Our target is an AlpA family phage regulatory protein. The site we are looking at is a largely helical, arginine-rich surface, and our binder is an antibody Fv.

Here is the target: MNRNYVINERERRAITGISRSTWHRWEKAGLVPRRIQLGPRRVAWYLADINDWLEERARDTDPLTT

And here is the starting design: VH: EVQLQQSGPELVKPGASVKISCKASGYISDDTSFNWVKQSPEKSLEWIGEMFLDEDEATYNQNFKAKATLTVDQSSSTAYMQLKSLTSEDSAVYYCAREDFDEEDESIPGFDVWGTGTTVTVSS VL: DIQMTQSPASLSASVGATVTITCRTSENVENIFAWYQQRQGKSPQLLVYAASKLADGVPSRFSGSGSGTQYSLKINSLQSEDVARYYCQHGYPAPLTFGGGTQLEIK

The predicted pose of the binder on its target:
């Protein structure tokens, strides 16, 4: 897996279904993978980190299906 | 210092539409959301939705998706909420409030600035 | 949607007393939690954010606490200007929801 593949805010929202404001609150609470600041108004996430987070959430919800 | 000034009270007939404005005075970052809150005559508070100053789409409470349309004008730092198909149940005070994620404080910011409120009265 | 149960609905106490307002949530909201004060005829004002942090300009006699599914607002040394309606709020997932409110009066 290429762990350097990045996604933008729109892609992150499409993958996770979580709004920008909710994700912001979760980031500040330490509940989700940190964003990468690529420039003054350019944020991104490593896709691998988002996928790892989603897999962890799925395991926590129903560990017998992991 | 940021203040949110809302448009004045509205007295309207059932079935009409109203558009409420919320203008920020002072600096507003691009990472600021404008939130809308309904306060019923019974004083309950309901979150209607939000829109970031630099986006072209809003996020809505499902209960208000058919009722409210949120827009922003980034050049004037003004948020708008249009309410349509008004009934007596829509009579309320409507607030705008900001949540600013560009604060240096790493904590969740809350709605730290609230507008002056706009009373909407729907008469028969 | 996350259900919010705020109690009590109304509260009357003497100047100088200590009062506590509580909110219970139907799910863990991970301290993504705030408290607001609304004086008669005024807009709400932020008192506490991130469950326990005081907003700028809020007197230190106010404090927030709690975690998980239970949160509290405490007012020490109650003063006459504290007469207001108080609301809790979570921001964990949308939709954001508010507690039903607590009307505080001086007896």
């Amino acid at each position: 897996m290429n762990r350097n593949y990045v996604i933008n805010e729109r892609e992150r929202r499409a993958i996770t279904g979580i709004s920008r404001s909710t994700w912001h609150r979760w980031e500040k609470a330490g509940l989700v993978p940190r964003r990468i600041q690529l420039g003054p108004r350019r944020v991104a996430w490593y896709l691998a980190d988002i996928n790892d987070w989603l897999e962890e959430r799925a395991r926590d919800t129903d560990p017998l299906t992991t | 210092e940021v203040q949110l000034q809302q448009s004045g009270p509205e007295l309207v007939k059932p079935g009409a539409s109203v558009k409420i404005s919320c203008k920020a005075s002072g600096y507003i970052s691009d990472d600021t959301s404008f939130n809308w809150v309904k306060q019923s005559p019974e004083k309950s508070l309901e979150w209607i939705g939000e829109m970031f100053l630099d986006e072209d789409e809003a996020t809505y409470n499902q209960n208000f998706k058919a009722k409210a349309t949120l827009t922003v004008d980034q050049s004037s730092s003004t948020a708008y909420m249009q309410l349509k198909s008004l009934t007596s149940e829509d009579s309320a005070v409507y607030y705008c409030a900001r949540e600013d994620f560009d604060e240096e404080d790493e904590s969740i910011p809350g709605f730290d600035v609230w507008g002056t409120g706009t009373t909407v009265t729907v008469s028969s | 949607d996350i259900q919010m149960t705020q109690s009590p609905a109304s509260l009357s106490a003497s100047v100088g007393a200590t009062v506590t307002i509580t909110c219970r949530t139907s799910e863990n909201v991970e301290n993504i939690f705030a408290w607001y004060q609304q004086r008669q005829g005024k807009s709400p004002q932020l008192l506490v954010y991130a469950a326990s942090k005081l907003a700028d300009g809020v007197p230190s006699r106010f404090s927030g606490s709690g975690s998980g599914t239970q949160y509290s607002l405490k007012i020490n040394s109650l003063q006459s200007e504290d007469v207001a309606r108080y609301y809790c709020q979570h921001g964990y997932p949308a939709p954001l929801t508010f507690g039903g409110g607590t009307q505080l009066e001086i007896k």

Numbering runs sequentially along each chain, not by an antibody scheme. The site centers on the target's stretch from Arg20 to Ala29, with Arg13, Leu31, Arg35 and Arg41 around it. Every structure and outcome here comes from a model, with no experimental test. Each trial edits the best design so far, which we call the parent.

## Trial 1: Heavy-chain 106, light-chain 96

Against the target, the variant with heavy-chain Glu106→Tyr and light-chain Leu96→Glu is predicted to perform worse than the parent. In the parent, Glu106 only grazes target Lys28, while Leu96 rests against target Arg25. Glutamate beside arginine sounds attractive, but burying a charge may cost more than the pairing repays. The variant has no reliable modelled pose, and we cannot separate the edits, so both are dropped.

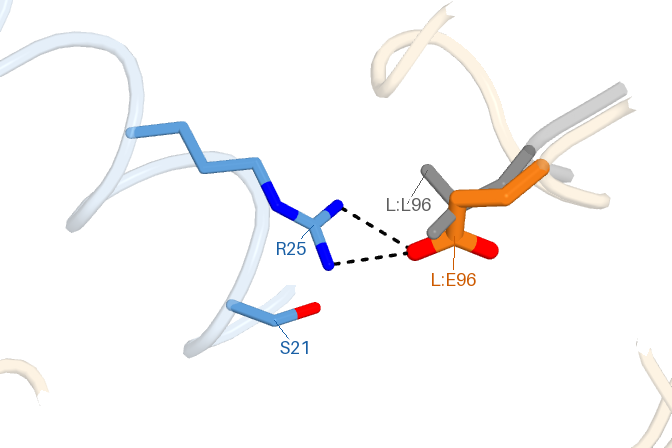
Light-chain Leu96→Glu beside target Ser21 and Arg25, with the old side chain gray, the new one orange and target residues blue. In every panel, a dashed line is a polar contact in that particular model; some don't hold up in repeat predictions, and the text doesn't count them.

## Trial 2: Heavy-chain 52 and 101

With heavy-chain Phe52→Lys and Phe101→His, the antibody is predicted to associate far less readily. The parent's Phe52 lies against target Arg20 and Ser21, and its Phe101 covers target Ser21, His24 and Arg25. Lysine brings positive charge toward an arginine, and histidine is smaller and more polar than phenylalanine. Either could hurt, but the variant's placement is uncertain. We keep the parent.

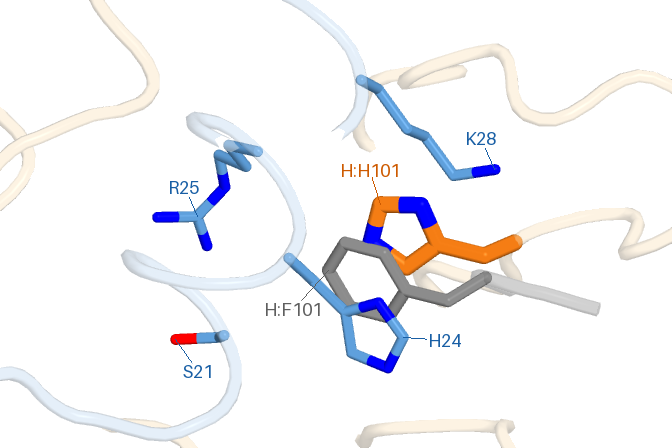
Heavy-chain Phe101→His, overlaid on the parent's pose, with target Ser21, His24, Arg25 and Lys28.

## Trial 3: Heavy-chain 55

Engineered into the parent, heavy-chain Glu55→Asp tightens predicted binding. The glutamate, in CDR-H2, forms a salt bridge with target Arg20. Aspartate keeps it and also engages target Arg10 and Arg13. Other bridges appear too: heavy-chain Asp31, Asp56 and Glu57 pair with target Arg35, Arg10 and Arg13, respectively. The charge is unchanged, so the shorter side chain probably helps this acidic loop fit among the arginines. This becomes the parent.

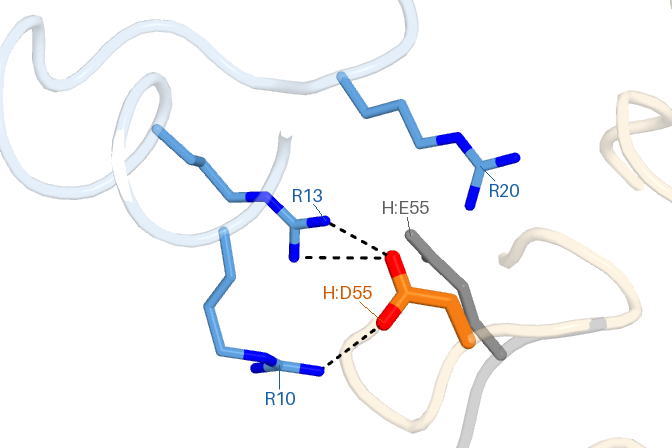
Heavy-chain Glu55→Asp with target Arg10, Arg13 and Arg20.

## Trial 4: Heavy-chain 30, 101 and 107

It seems that heavy-chain Asp30→Thr, Phe101→His and Ser107→Glu are together very unfavorable to predicted binding. Threonine cannot keep Asp30's salt bridge to target Arg41, and histidine again replaces the ring lying on the target helix. Ser107 merely brushes target Lys28 in the parent. Without a dependable pose we cannot apportion the damage, and none of the edits is kept.

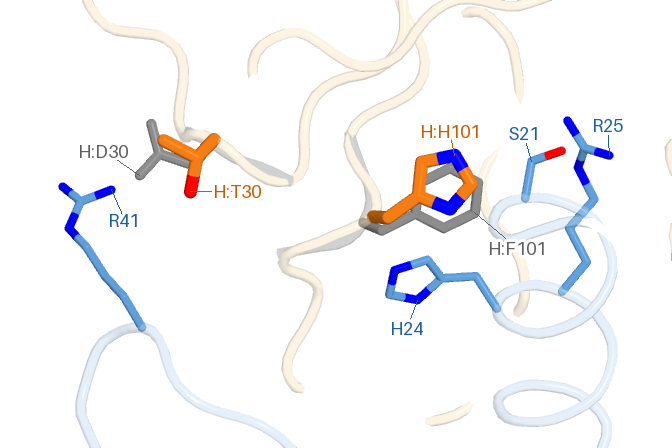
Heavy-chain Phe101→His and Asp30→Thr, overlaid on the parent's pose, with target Ser21, His24, Arg25 and Arg41.

## Trial 5: Heavy-chain 50 and 55

Think of heavy-chain Glu50→Tyr with Asp55→Tyr as a large downgrade to predicted binding. The parent's Glu50 hydrogen-bonds to target Ser21 and pairs with target Arg25, while its Asp55 engages target Arg10, Arg13 and Arg20. Tyrosines remove both charges and add bulk, a plausible cause, though the model settles on no clear arrangement. The parent stands.

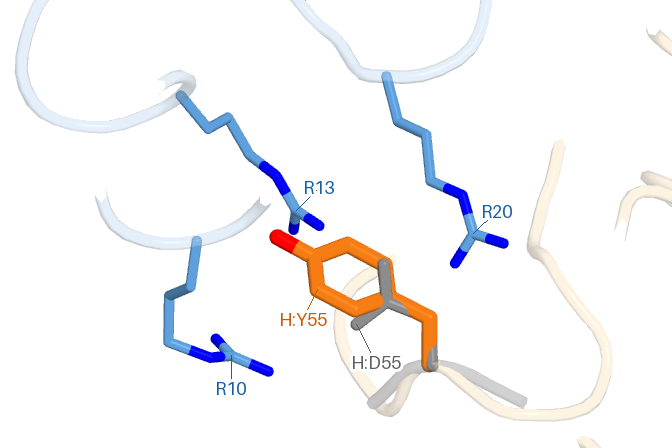
Heavy-chain Asp55→Tyr, overlaid on the parent's pose, with target Arg10, Arg13 and Arg20.

## Trial 6: Heavy-chain 55 and 101

The variant with heavy-chain Asp55→Glu and Phe101→Tyr is predicted to perform far worse than the parent. The first edit undoes our earlier gain among the target's arginines. The second adds a hydroxyl to the ring covering target Ser21, His24 and Arg25, where room may be limited. With no trustworthy pose, and tyrosine not tested alone, that remains a guess. Neither edit stays.

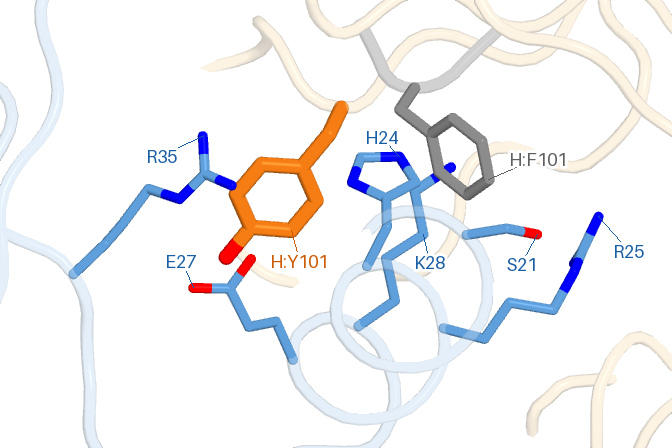
Heavy-chain Phe101→Tyr with target Ser21, His24, Arg25, Glu27, Lys28 and Arg35.

## Trial 7: Heavy-chain 109

The heavy-chain Pro109→Thr variant is expected to associate far less readily than the parent. This proline hardly reaches target Lys28, so direct contacts do not explain the result, and the variant cannot be placed reliably. Proline restricts the backbone and may hold CDR-H3 in a shape suited to binding. We retain it.

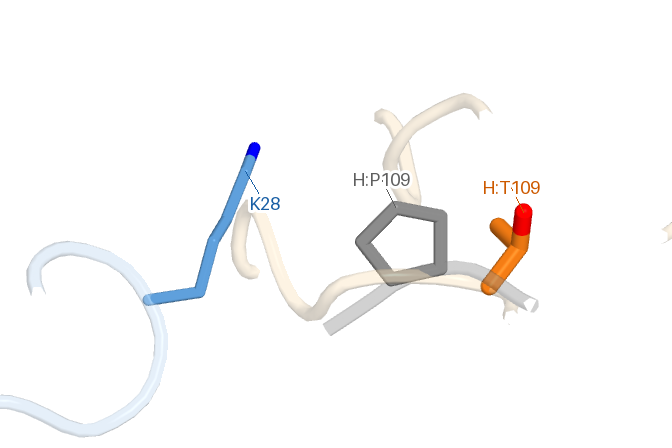
Heavy-chain Pro109→Thr, overlaid on the parent's pose, with target Lys28.

## Trial 8: Heavy-chain 56

Built into the parent, heavy-chain Asp56→Glu greatly loosens modelled binding. The aspartate forms a salt bridge with target Arg10, whereas the variant yields no convincing pose. Only a methylene group is added, so the trouble may lie in reach or in the shape of CDR-H2. Conserving charge does not guarantee a harmless edit, and aspartate stays.

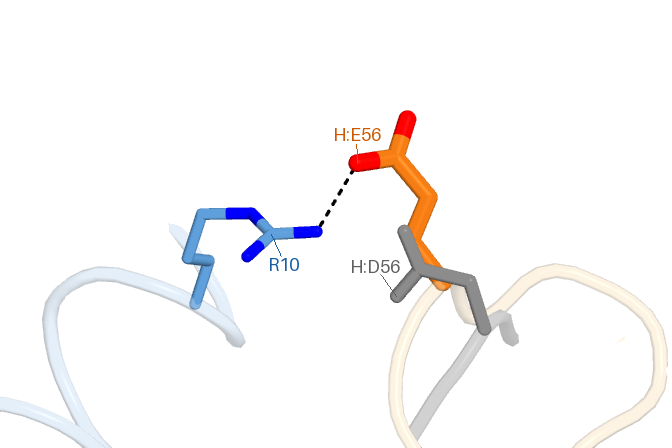
Heavy-chain Asp56→Glu with target Arg10.

## Trial 9: Heavy-chain 108, light-chain 91 and 92

Heavy-chain Ile108→Val with light-chain Gly91→Arg and Tyr92→Glu appears strongly unfavorable to computed binding. In the parent, Ile108 leans on target Arg25 and Ala29. Light-chain Gly91 and Tyr92 make backbone hydrogen bonds to target Arg25 and Trp26, respectively, and the tyrosine also nestles against that tryptophan. The new contacts are uncertain, but charge repulsion and lost aromatic packing are reasonable suspects. The set is discarded.

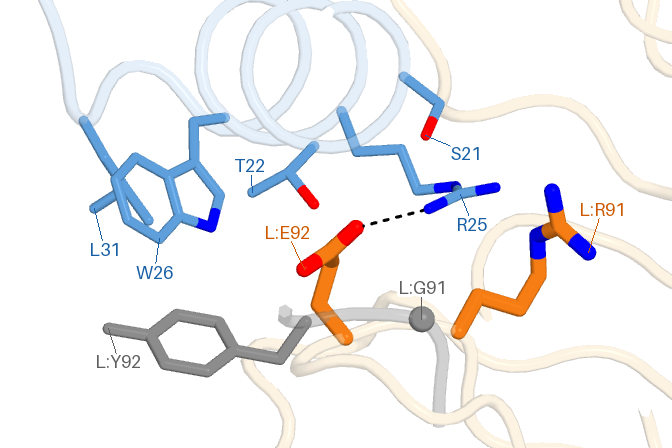
Light-chain Tyr92→Glu and Gly91→Arg with target Ser21, Thr22, Arg25, Trp26 and Leu31.

## Trial 10: Heavy-chain 108, light-chain 93

Think of heavy-chain Ile108→Val with light-chain Pro93→Lys as an upgrade to predicted binding. Valine gives up isoleucine's packing against target Arg25 and Ala29 and makes no lasting contact. In CDR-L3, proline skims target Thr22 and Trp26, and lysine skims only the threonine. These contacts do not explain the gain. Still, valine is acceptable here, which points suspicion at the previous trial's light-chain edits. We carry Val108 and Lys93 forward.

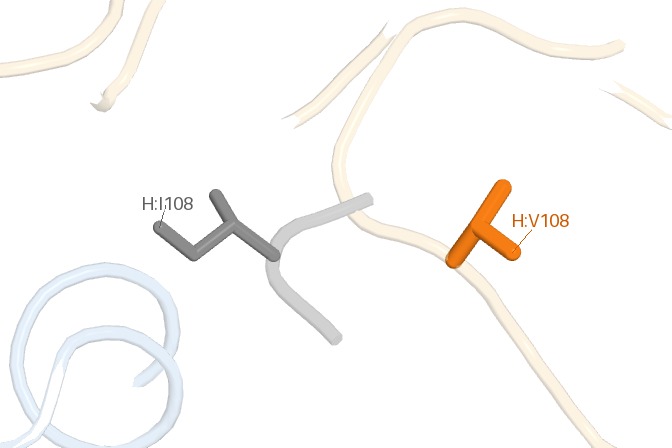
Heavy-chain Ile108→Val, with the earlier binder overlaid on the variant's pose and no target residue near enough to draw.

## Trial 11: Heavy-chain 101

With heavy-chain Phe101→Ser, the antibody is predicted to associate far less readily than the parent. Serine touches and hydrogen-bonds to target His24 and makes a backbone hydrogen bond with target Arg35, while heavy-chain Ser107 gains one to target Lys28. But the ring's packing against target Ser21 and Arg25 disappears, as do the hydrogen bonds from heavy-chain Asp31 to target His24 and light-chain Gly91 to target Arg25. New polar contacts apparently cannot replace a broad nonpolar face. Phenylalanine stays.

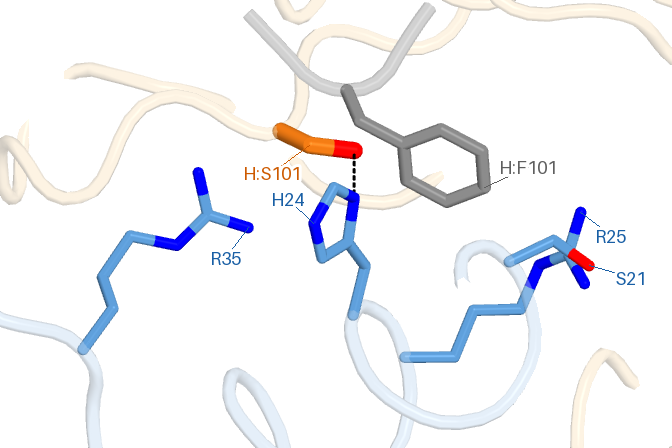
Heavy-chain Phe101→Ser with target Ser21, His24, Arg25 and Arg35.

## Trial 12: Heavy-chain 31 and 107, light-chain 32

Introduced together, heavy-chain Asp31→Leu and Ser107→Gly and light-chain Ile32→Val sharply weaken predicted binding. Leucine forfeits the aspartate's salt bridge to target Arg20 and hydrogen bond to target His24. Glycine, like serine, just grazes target Lys28, and valine keeps target Arg25 while trading target Ala29 for Trp26.

Elsewhere, heavy-chain Asp55 and Asp56 release target Arg10, and heavy-chain Glu57 releases target Arg13. New contacts, including a bridge from light-chain Glu30 to target Arg57, seem insufficient to compensate. No single edit can be blamed, and we keep the parent.

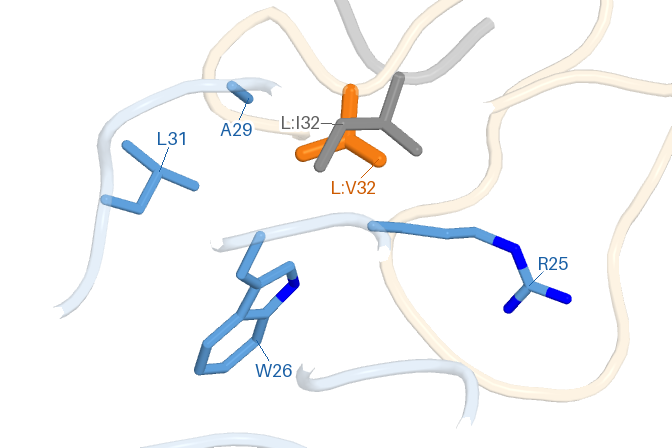
Light-chain Ile32→Val with target Arg25, Trp26, Ala29 and Leu31.

## Trial 13: Heavy-chain 52

It seems that heavy-chain Phe52→Gln, placed in the parent, is unfavorable to modelled binding. Where the ring lies against target Arg20 and Ser21, glutamine hydrogen-bonds to both and to target His24, but packs only against the arginine. Meanwhile, heavy-chain Asp31 loses its bond to target His24, and heavy-chain Asp55 loses its bridges to target Arg10 and Arg20. The ring may help organize its charged neighbors, and we keep it.

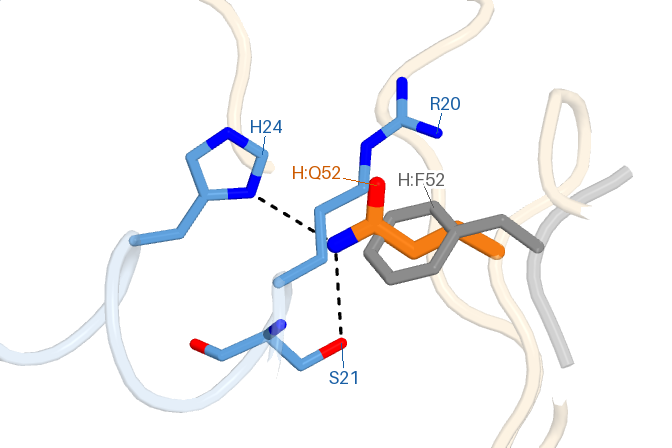
Heavy-chain Phe52→Gln with target Arg20, Ser21 and His24.

## Trial 14: Heavy-chain 57 and 106, light-chain 91

Think of heavy-chain Glu57→Tyr and Glu106→Ser with light-chain Gly91→Leu as an upgrade to computed binding. Tyrosine replaces a salt bridge to target Arg13 with a hydrogen bond and packing. Leucine keeps glycine's backbone hydrogen bond to target Arg25 and adds packing against it. Heavy-chain position 106 has no persistent contact either way.

Although heavy-chain Asp55 loses its bridges to target Arg10 and Arg13, the added packing may outweigh that, since arginine offers a flat face and a hydrocarbon stem as well as charge. The edits share the credit, and all go forward.

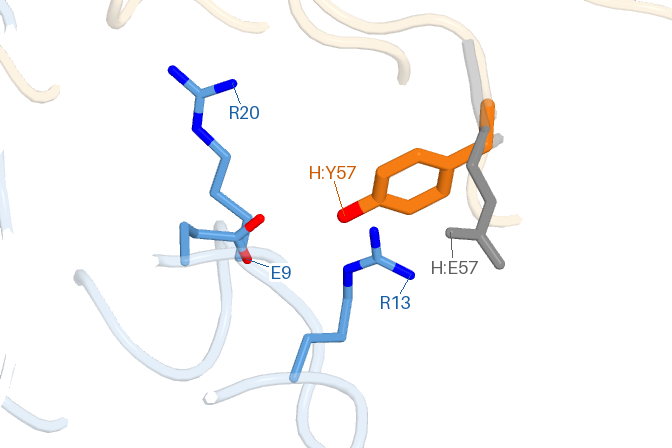
Heavy-chain Glu57→Tyr with target Glu9, Arg13 and Arg20.

## Trial 15: Light-chain 96

Against the target, the light-chain Leu96→Val variant is predicted to perform about on par with the parent. Leucine sits against target Arg25, whereas the shorter valine scarcely reaches it, and heavy-chain Glu50 loses its bridge to that arginine. The contacts do not explain why this costs so little. With no gain, leucine stays.

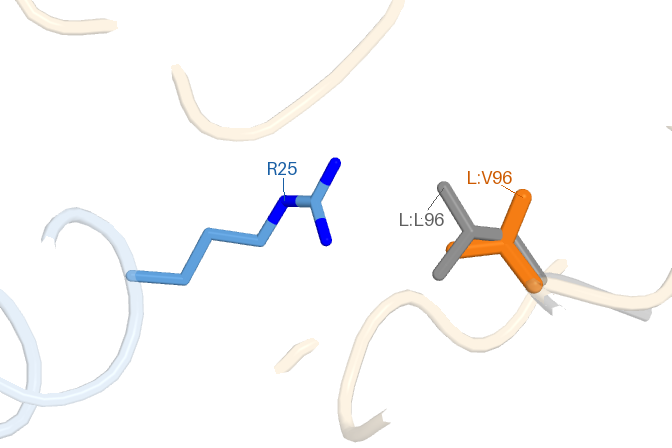
Light-chain Leu96→Val with target Arg25.

## The resulting design

The best design comes from trial 14, and its predicted binding is far better than the starting design's, with a confidently modelled interface. It carries heavy-chain Glu55→Asp, Glu57→Tyr, Glu106→Ser and Ile108→Val, plus light-chain Gly91→Leu and Pro93→Lys.

Here is its sequence: VH: EVQLQQSGPELVKPGASVKISCKASGYISDDTSFNWVKQSPEKSLEWIGEMFLDDDYATYNQNFKAKATLTVDQSSSTAYMQLKSLTSEDSAVYYCAREDFDEEDSSVPGFDVWGTGTTVTVSS VL: DIQMTQSPASLSASVGATVTITCRTSENVENIFAWYQQRQGKSPQLLVYAASKLADGVPSRFSGSGSGTQYSLKINSLQSEDVARYYCQHLYKAPLTFGGGTQLEIK

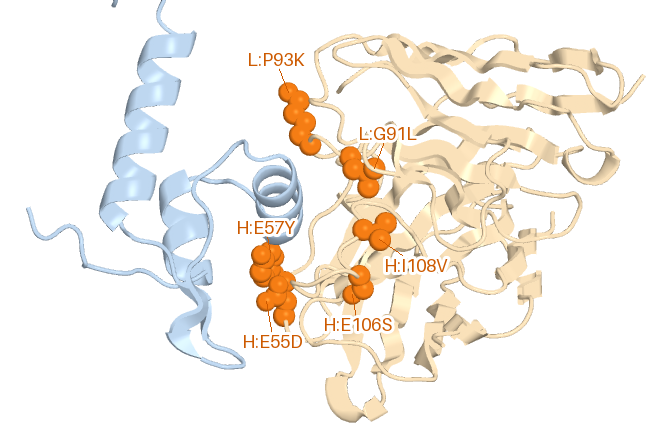
The whole final complex, with the target pale blue, the binder pale orange and side chains that differ from the start as orange spheres.

So what does this target want? The predictions favor well-placed acids: heavy-chain Asp31, Asp54 and Asp55 around target Arg20, heavy-chain Glu50 and Glu99 at target Arg25, and heavy-chain Asp30 at target Arg41. At heavy-chain 55 and 56, they prefer aspartate to glutamate.

They also favor aromatic packing, with heavy-chain Phe52 and Phe101 on the target helix, light-chain Tyr92 on target Trp26 and, as part of a combined edit, heavy-chain Tyr57 on target Arg13. Aliphatic light-chain Ile32, Leu91 and Leu96 surround target Arg25, with valine tolerated at light-chain 96.

The predictions argue against swapping either phenylalanine for a polar residue, even one that adds hydrogen bonds, and against replacing heavy-chain Pro109 simply because it makes little contact. Less directly, the combined edits warn against removing the acids at target Arg20 and Arg25 or placing positive charge right against those arginines.